# A minibinder interface with an actinomycete monooxygenase

## The starting design

The starting design was a 71-residue helical minibinder modelled against an antibiotic biosynthesis monooxygenase from Actinomycetes. All structures and binding outcomes described here were estimated by computation, and none was measured.

Target sequence: MIYEHAILDVGESGDGFEAAFAKAKELIARTDGFRRITMSRCHETPGRYLMLVEWDSVAAHLENFRGSADFEQWRALMNPFYTAPPTVEHFTPIDGAAAPGPVVGSPDA

Starting binder sequence: MKPPSEMSEEELRAAFDEFVEEEFGPEYLELADRFPGQFLRQARFADDFGFDLDALLEDLKRKMRAAIAAQ

In silico complex, binder last:
Amino acid sequence: MIYEHAILDVGESGDGFEAAFAKAKELIARTDGFRRITMSRCHETPGRYLMLVEWDSVAAHLENFRGSADFEQWRALMNPFYTAPPTVEHFTPIDGAAAPGPVVGSPDA
Amino acid sequence: MKPPSEMSEEELRAAFDEFVEEEFGPEYLELADRFPGQFLRQARFADDFGFDLDALLEDLKRKMRAAIAAQ
Repeated sequence: MIYEHAILDVGESGDGFEAAFAKAKELIARTDGFRRITMSRCHETPGRYLMLVEWDSVAAHLENFRGSADFEQWRALMNPFYTAPPTVEHFTPIDGAAAPGPVVGSPDA
Repeated sequence: MKPPSEMSEEELRAAFDEFVEEEFGPEYLELADRFPGQFLRQARFADDFGFDLDALLEDLKRKMRAAIAAQ
């Protein structure tokens, strides 16, 4: 499992962007190797968003999604809102780096 | 001419350095070193988001102006 991390800037078009994402998320969510997506507003910078996607692999993002017809629809919905070039990076969680919240009795996997 | 995603790291770095020198002057290359990794990462996916090299460089100019103003 890996994270796709993107910072998106949409200026004053946040409401329109969020409505577009509500439609677009169904396109990415049906991709082979997709696990989870979240979209979060930046507190410090209005119109800035964190997009965080969990994939089975980097190839699931770059080949299965970006190589799909769904990606073309995704771009058509999302791209008109961007006011600055996004930065996209991929992250592999390091071993043993997660500290769970106060959930008693969770087994080690 | 070619999309940023098809440019080599060397080509992108040369375009980055030339732009910084022309827009700000060579004394600003040290400040600009805060951005070269970000610029290269933006370039890799720029055409997926509908941005070309000129748009990447204009975004750099905006970020450098903000960094200079924060000093």

The binder's second helix supplied most of the interface. Its Phe45 lay against target Leu62, Arg66 and Val88, while its Arg41 and Asp48 formed salt bridges with target Glu89 and Arg66, respectively. Binder Phe49 and the nearby loop residue Phe51 covered the target stretch from Tyr82 to Pro86, and Leu56 and Asp59 of the binder's third helix rested on target Pro85. Each variant was made from, and compared with, the best design so far, called the reference.

## The second helix and adjoining loop

Phe45Gly was far inferior to the starting design by the score. Glycine removed the ring that had met target Leu62, Arg66 and Val88, and the binder could no longer be placed with confidence. This largely nonpolar patch probably needed a bulky partner, although glycine may also have destabilized the helix.

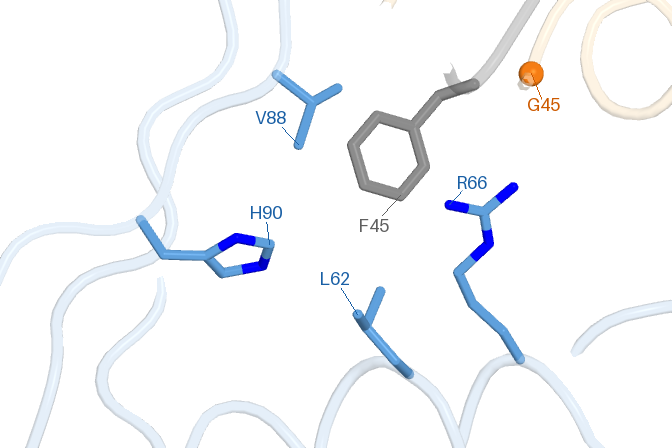
Phe45Gly beside target Leu62, Arg66, Val88 and His90, with the old side chain in gray, the new in orange and target residues in blue. Each close-up shows one of several predicted models, with close polar atoms joined by dashes; the discussion ignores those that don't recur across predictions.

Asp48Trp + Asp59Met also scored as far inferior. Binder Asp48 had paired with target Arg66 and touched Phe71, while binder Asp59 had met target Pro85. Both acids became larger hydrophobic residues, no reliable complex emerged, and the two effects could not be separated.

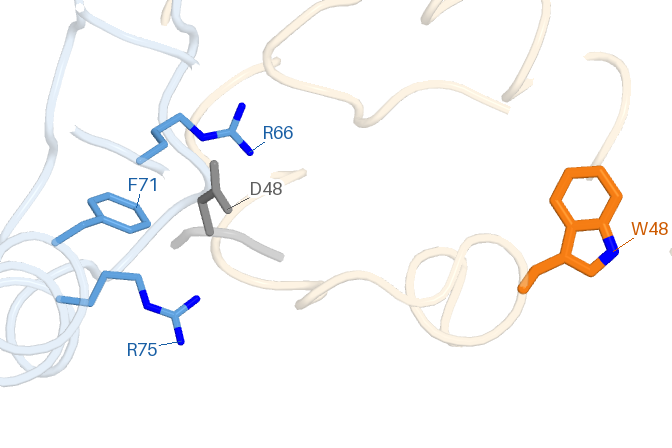
Asp48Trp, with the variant laid onto the earlier pose, near target Arg66, Phe71 and Arg75.

Gly50Gln, in the binder's loop, was far inferior by the score. The glycine had only grazed target Asn79, yet replacing it left the binding mode uncertain. Glycine adopts backbone angles that other residues find difficult, so it may have shaped the turn between binder Phe49 and Phe51.

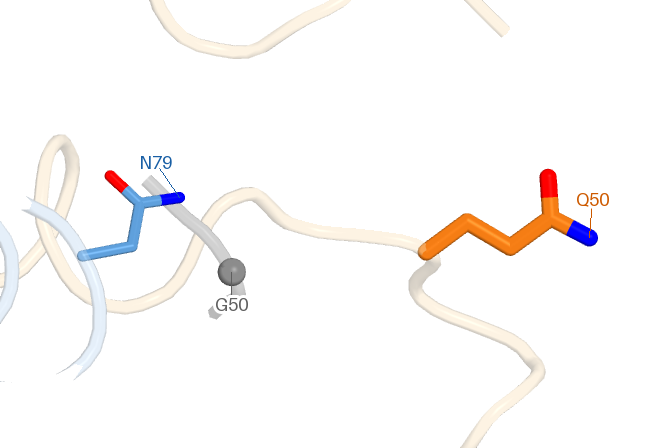
Gly50Gln, overlaid on the earlier pose, beside target Asn79.

Phe51Asp + Leu56Val gave a far inferior score. Binder Phe51 had spanned target Tyr82, Thr83, Ala84, Pro85 and Pro86, with binder Leu56 also meeting Pro85. The variant had no dependable placement, plausibly because a charge and a shorter side chain covered this mostly nonpolar loop poorly.

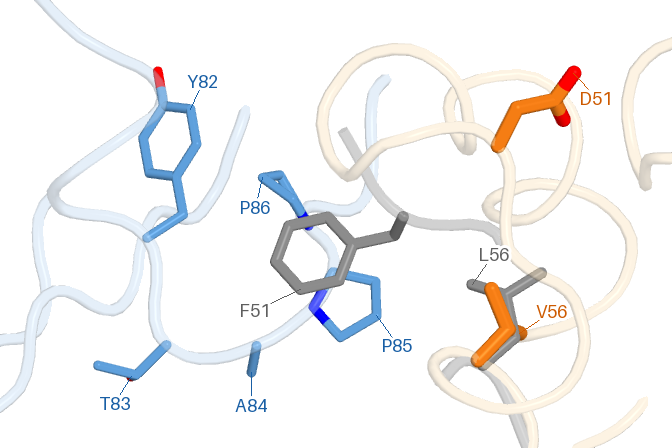
Phe51Asp + Leu56Val, overlaid on the earlier pose, with target Tyr82, Thr83, Ala84, Pro85 and Pro86.

Asp48Ser was comparable to the reference by the score and was not carried forward. Serine replaced the salt bridge to target Arg66 with a hydrogen bond and still touched target Phe71. Its backbone kept the bond to target Asn79 and added one to Arg75. A small polar residue therefore appeared sufficient here, even without a charge.

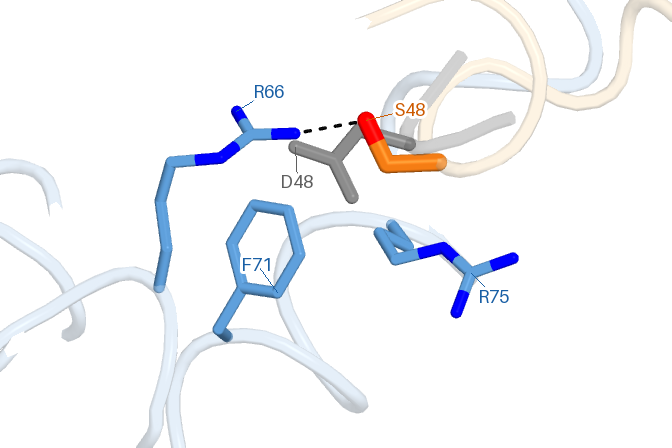
Asp48Ser with target Arg66, Phe71 and Arg75.

Phe45Trp was superior by the score and became the reference. Tryptophan kept contact with target Leu62 and Val88, gave up Arg66, reached Thr87 and His90, and hydrogen-bonded to the Val88 backbone. Binder Gln42 also gained packing against target Pro85. The larger ring and its NH donor, which phenylalanine lacks, apparently outweighed the accompanying loss of the salt bridge between binder Arg41 and target Glu89.

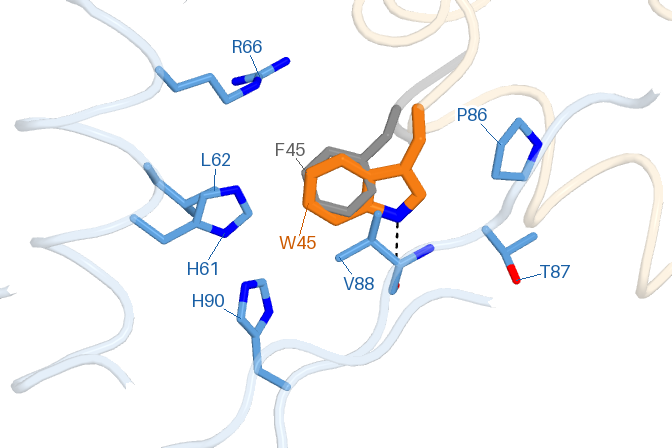
Phe45Trp among target His61, Leu62, Arg66, Pro86, Thr87, Val88 and His90.

On this new reference, Asp48Trp alone was far inferior by the score. The ring reached target His61 and Leu62 as well as Arg66 and Phe71, but the salt bridge disappeared, and binder Trp45 lost contact with target Thr87. Since serine had been tolerated, the likely problem was excess bulk or the absence of a polar partner for target Arg66.

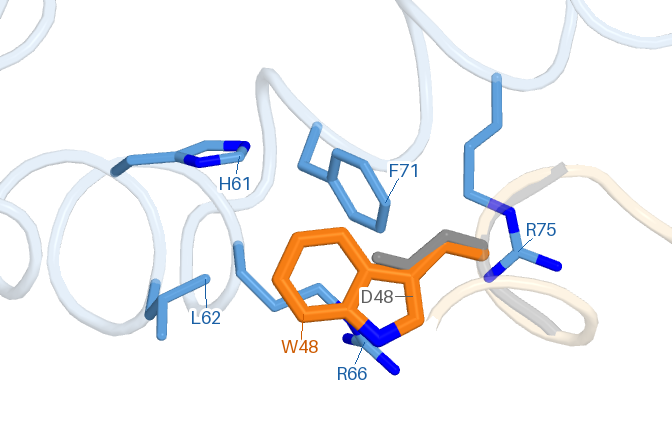
Asp48Trp with target His61, Leu62, Arg66, Phe71 and Arg75.

## The early turns of the second helix

Gln42Glu proved far inferior by the score. The glutamine had hydrogen-bonded to the backbone of target Pro85 and lain against Pro85 and Thr87. Glutamate retained only the Pro85 packing, and binder Asp59 lost its own contact with that proline. A charged carboxylate cannot donate a hydrogen bond to a backbone carbonyl, which may have mattered in this sequence background.

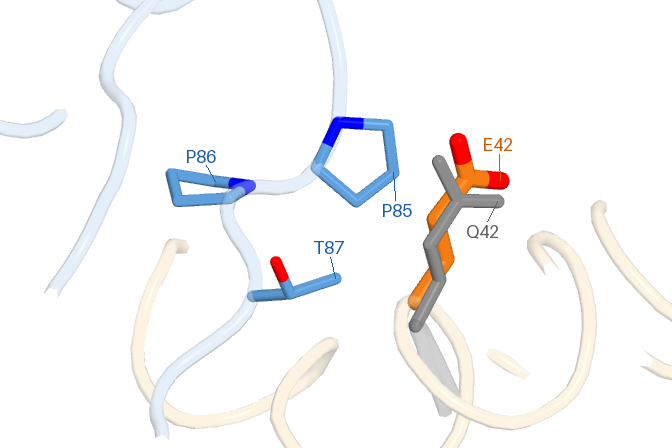
Gln42Glu beside target Pro85, Pro86 and Thr87.

The score for Arg34Gln was likewise far inferior. Binder Arg34 had made no consistent contact with the target, yet the variant lacked a convincing bound arrangement. The contacts did not explain this result, though an effect on the binder's own fold was possible.

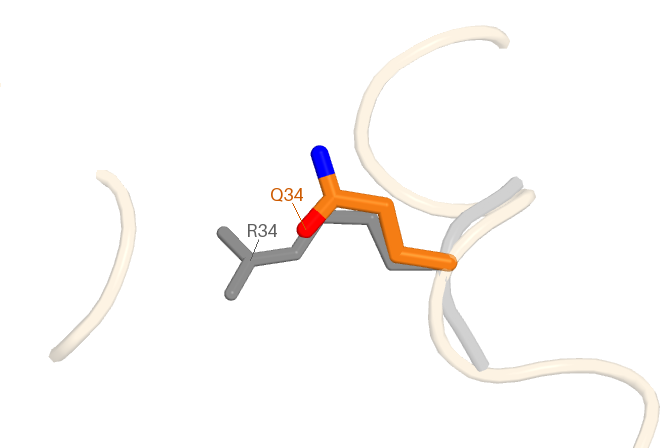
Arg34Gln, overlaid on the earlier pose, with no target residue close enough to draw.

Pro36Phe + Gln42Glu was superior by the score, and both changes entered the reference. Neither residue at binder position 36 touched the target consistently, while Glu42 lay against target Pro85 and Thr87 without glutamine's hydrogen bond. Because Gln42Glu alone had fared badly on the same reference, Pro36Phe evidently made the difference in that setting. Replacing proline may have improved the helix or its internal packing, but Pro36Phe was never tested alone.

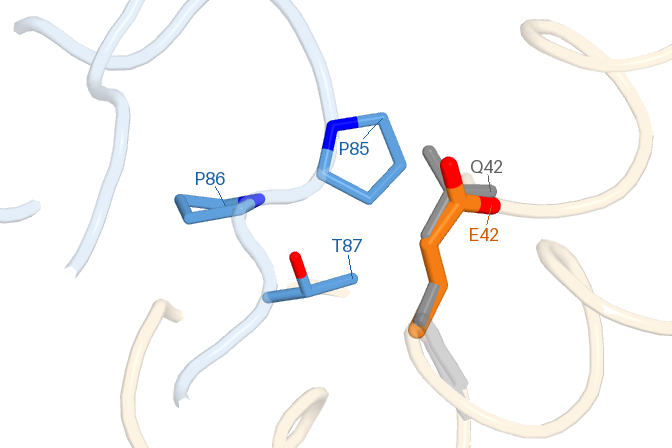
The Gln42Glu change of the paired variant, with target Pro85, Pro86 and Thr87.

## Contacts around target Arg66 and Pro85

Asp48Trp, repeated on the updated reference, was again far inferior by the score. Tryptophan met target His61, Leu62, Arg66 and Phe71 and kept the backbone hydrogen bond to target Asn79, but it forfeited the salt bridge. Broader packing again seemed a poor substitute for a compact polar group beside target Arg66.

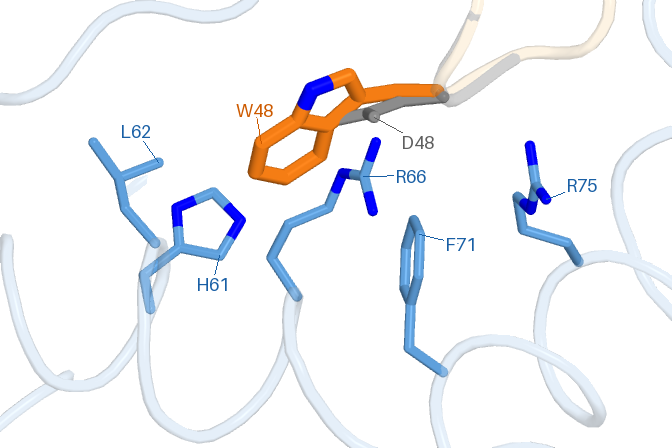
Asp48Trp among target His61, Leu62, Arg66, Phe71 and Arg75.

Asp59His, in the third helix, earned a superior score and was carried forward. Aspartate had touched only target Pro85, whereas histidine reached Ala84 as well, and binder Trp45 gained contact with target His61. A mostly neutral ring probably suited the alanine and proline surface better than a carboxylate did.

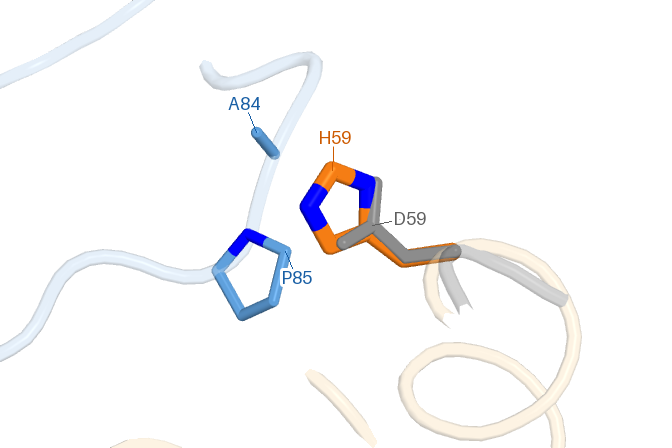
Asp59His beside target Ala84 and Pro85.

## Along the binding face of the second helix

Gln38His + Asp47Ile was far inferior by the score. Binder Gln38 had only brushed target Thr87, and binder Asp47 had bonded to target Arg75 through its backbone, which isoleucine could in principle also do. The variant nevertheless could not be positioned reliably. These sparse contacts neither explained the loss nor identified the change responsible.

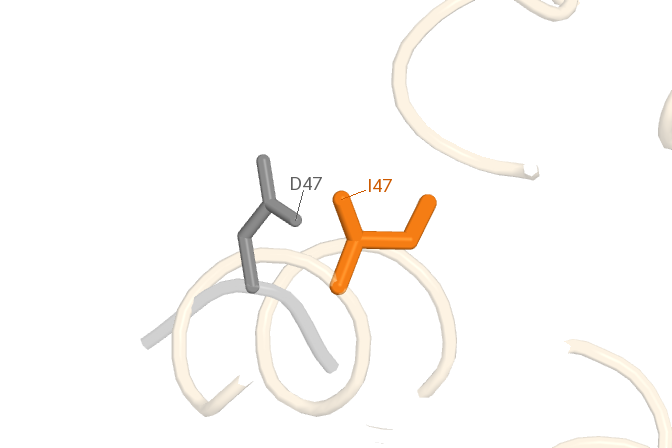
Asp47Ile, with no target residue near enough to be drawn.

With Glu42Leu + Trp45Asn, the score was far inferior. Binder Leu42 touched target Pro85 but not Thr87, and binder Asn45 exchanged all of tryptophan's contacts for a hydrogen bond to target Arg66. Binder Arg41 regained its salt bridge to target Glu89 but left Thr87, and binder His59 left target Ala84. Loss of the aromatic ring was a plausible cause, consistent with Phe45Gly, although the leucine may have contributed.

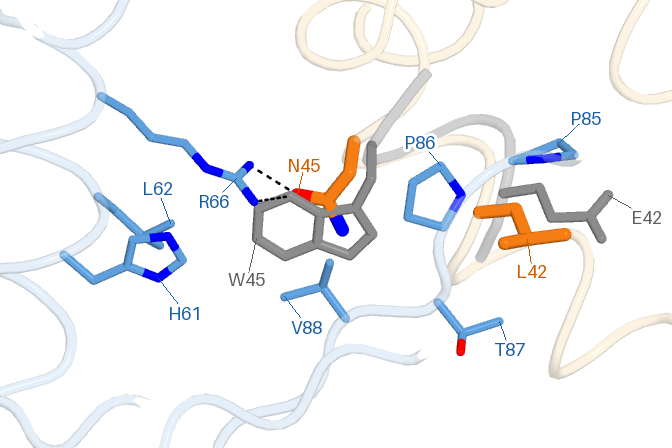
Glu42Leu + Trp45Asn with target His61, Leu62, Arg66, Pro85, Pro86, Thr87 and Val88.

Glu42Lys + Asp47Asn came out far inferior by the score. Lysine kept the packing against target Pro85 and Thr87 and added hydrogen bonds to both. However, binder Asn47 was left with only marginal contact to target Arg75, and binder Trp45 and His59 lost target Thr87 and Ala84, respectively. These scattered losses may have outweighed the new bonds, but neither change was isolated.

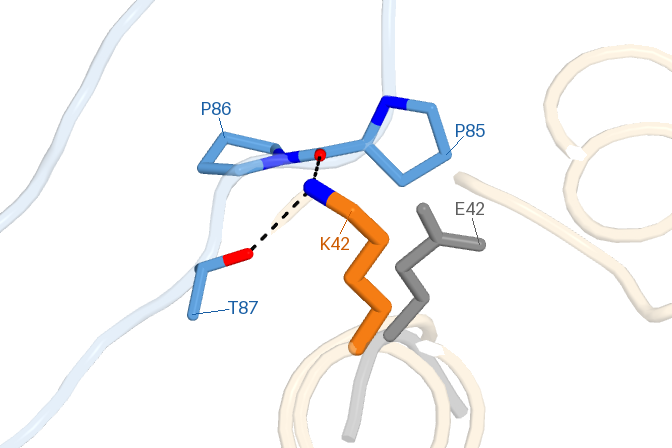
Glu42Lys beside target Pro85, Pro86 and Thr87.

Phe49Gly + Phe51Gln was far inferior to the reference by the score. Binder Phe49 had contacted target Tyr82, Pro86 and Val88, and binder Phe51 had covered target Tyr82, Ala84, Pro85 and Pro86. Without these rings, no trustworthy complex was predicted, suggesting again that this target loop needed hydrophobic cover.

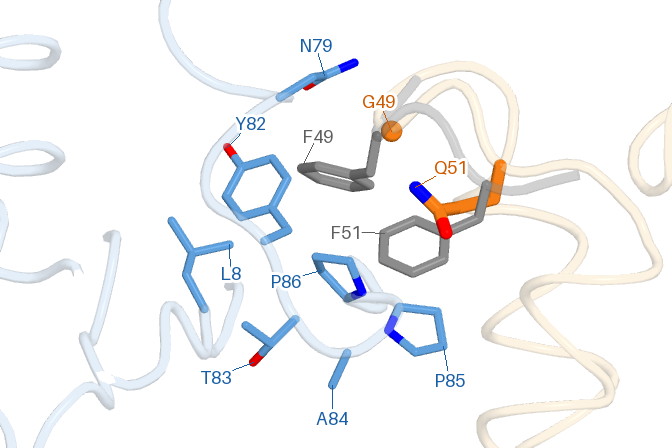
Phe49Gly + Phe51Gln, overlaid on the earlier pose, with target Leu8, Asn79 and Tyr82 through Pro86.

## The interface as a whole

The best design carried Pro36Phe + Gln42Glu + Phe45Trp + Asp59His. It was far superior to the starting design by the score, and its interface was predicted with confidence.

Final binder sequence: MKPPSEMSEEELRAAFDEFVEEEFGPEYLELADRFFGQFLREARWADDFGFDLDALLEHLKRKMRAAIAAQ

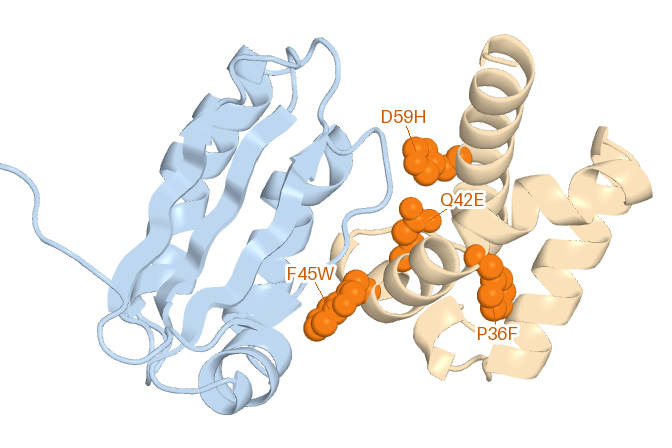
The final complex, with the target in pale blue, the binder in pale orange and side chains that differ from the start as orange spheres.

Against this target, the predictions favored an aromatic binding face. Binder position 45 did best with tryptophan, which spanned target His61, Leu62, Arg66, Thr87, Val88 and His90 and bonded to the Val88 backbone. Binder Phe49, Phe51 and Leu56 covered the target loop from Tyr82 to Pro86, although they were tested only in paired changes. At binder position 59, histidine was preferred to aspartate against target Ala84 and Pro85. Binder position 48 suited a small polar partner for target Arg66, either aspartate or serine. The preference at binder position 42 depended on context, with glutamate favored only alongside Phe36.

The predictions disfavored variants that replaced the interface's aromatic rings with small or polar residues, or that put tryptophan at binder position 48. They also favored retaining binder Gly50 and Arg34 despite their having little or no target contact and, less certainly, Asp47, which was changed only in pairs. Added packing or hydrogen bonds did not by themselves ensure better predicted binding.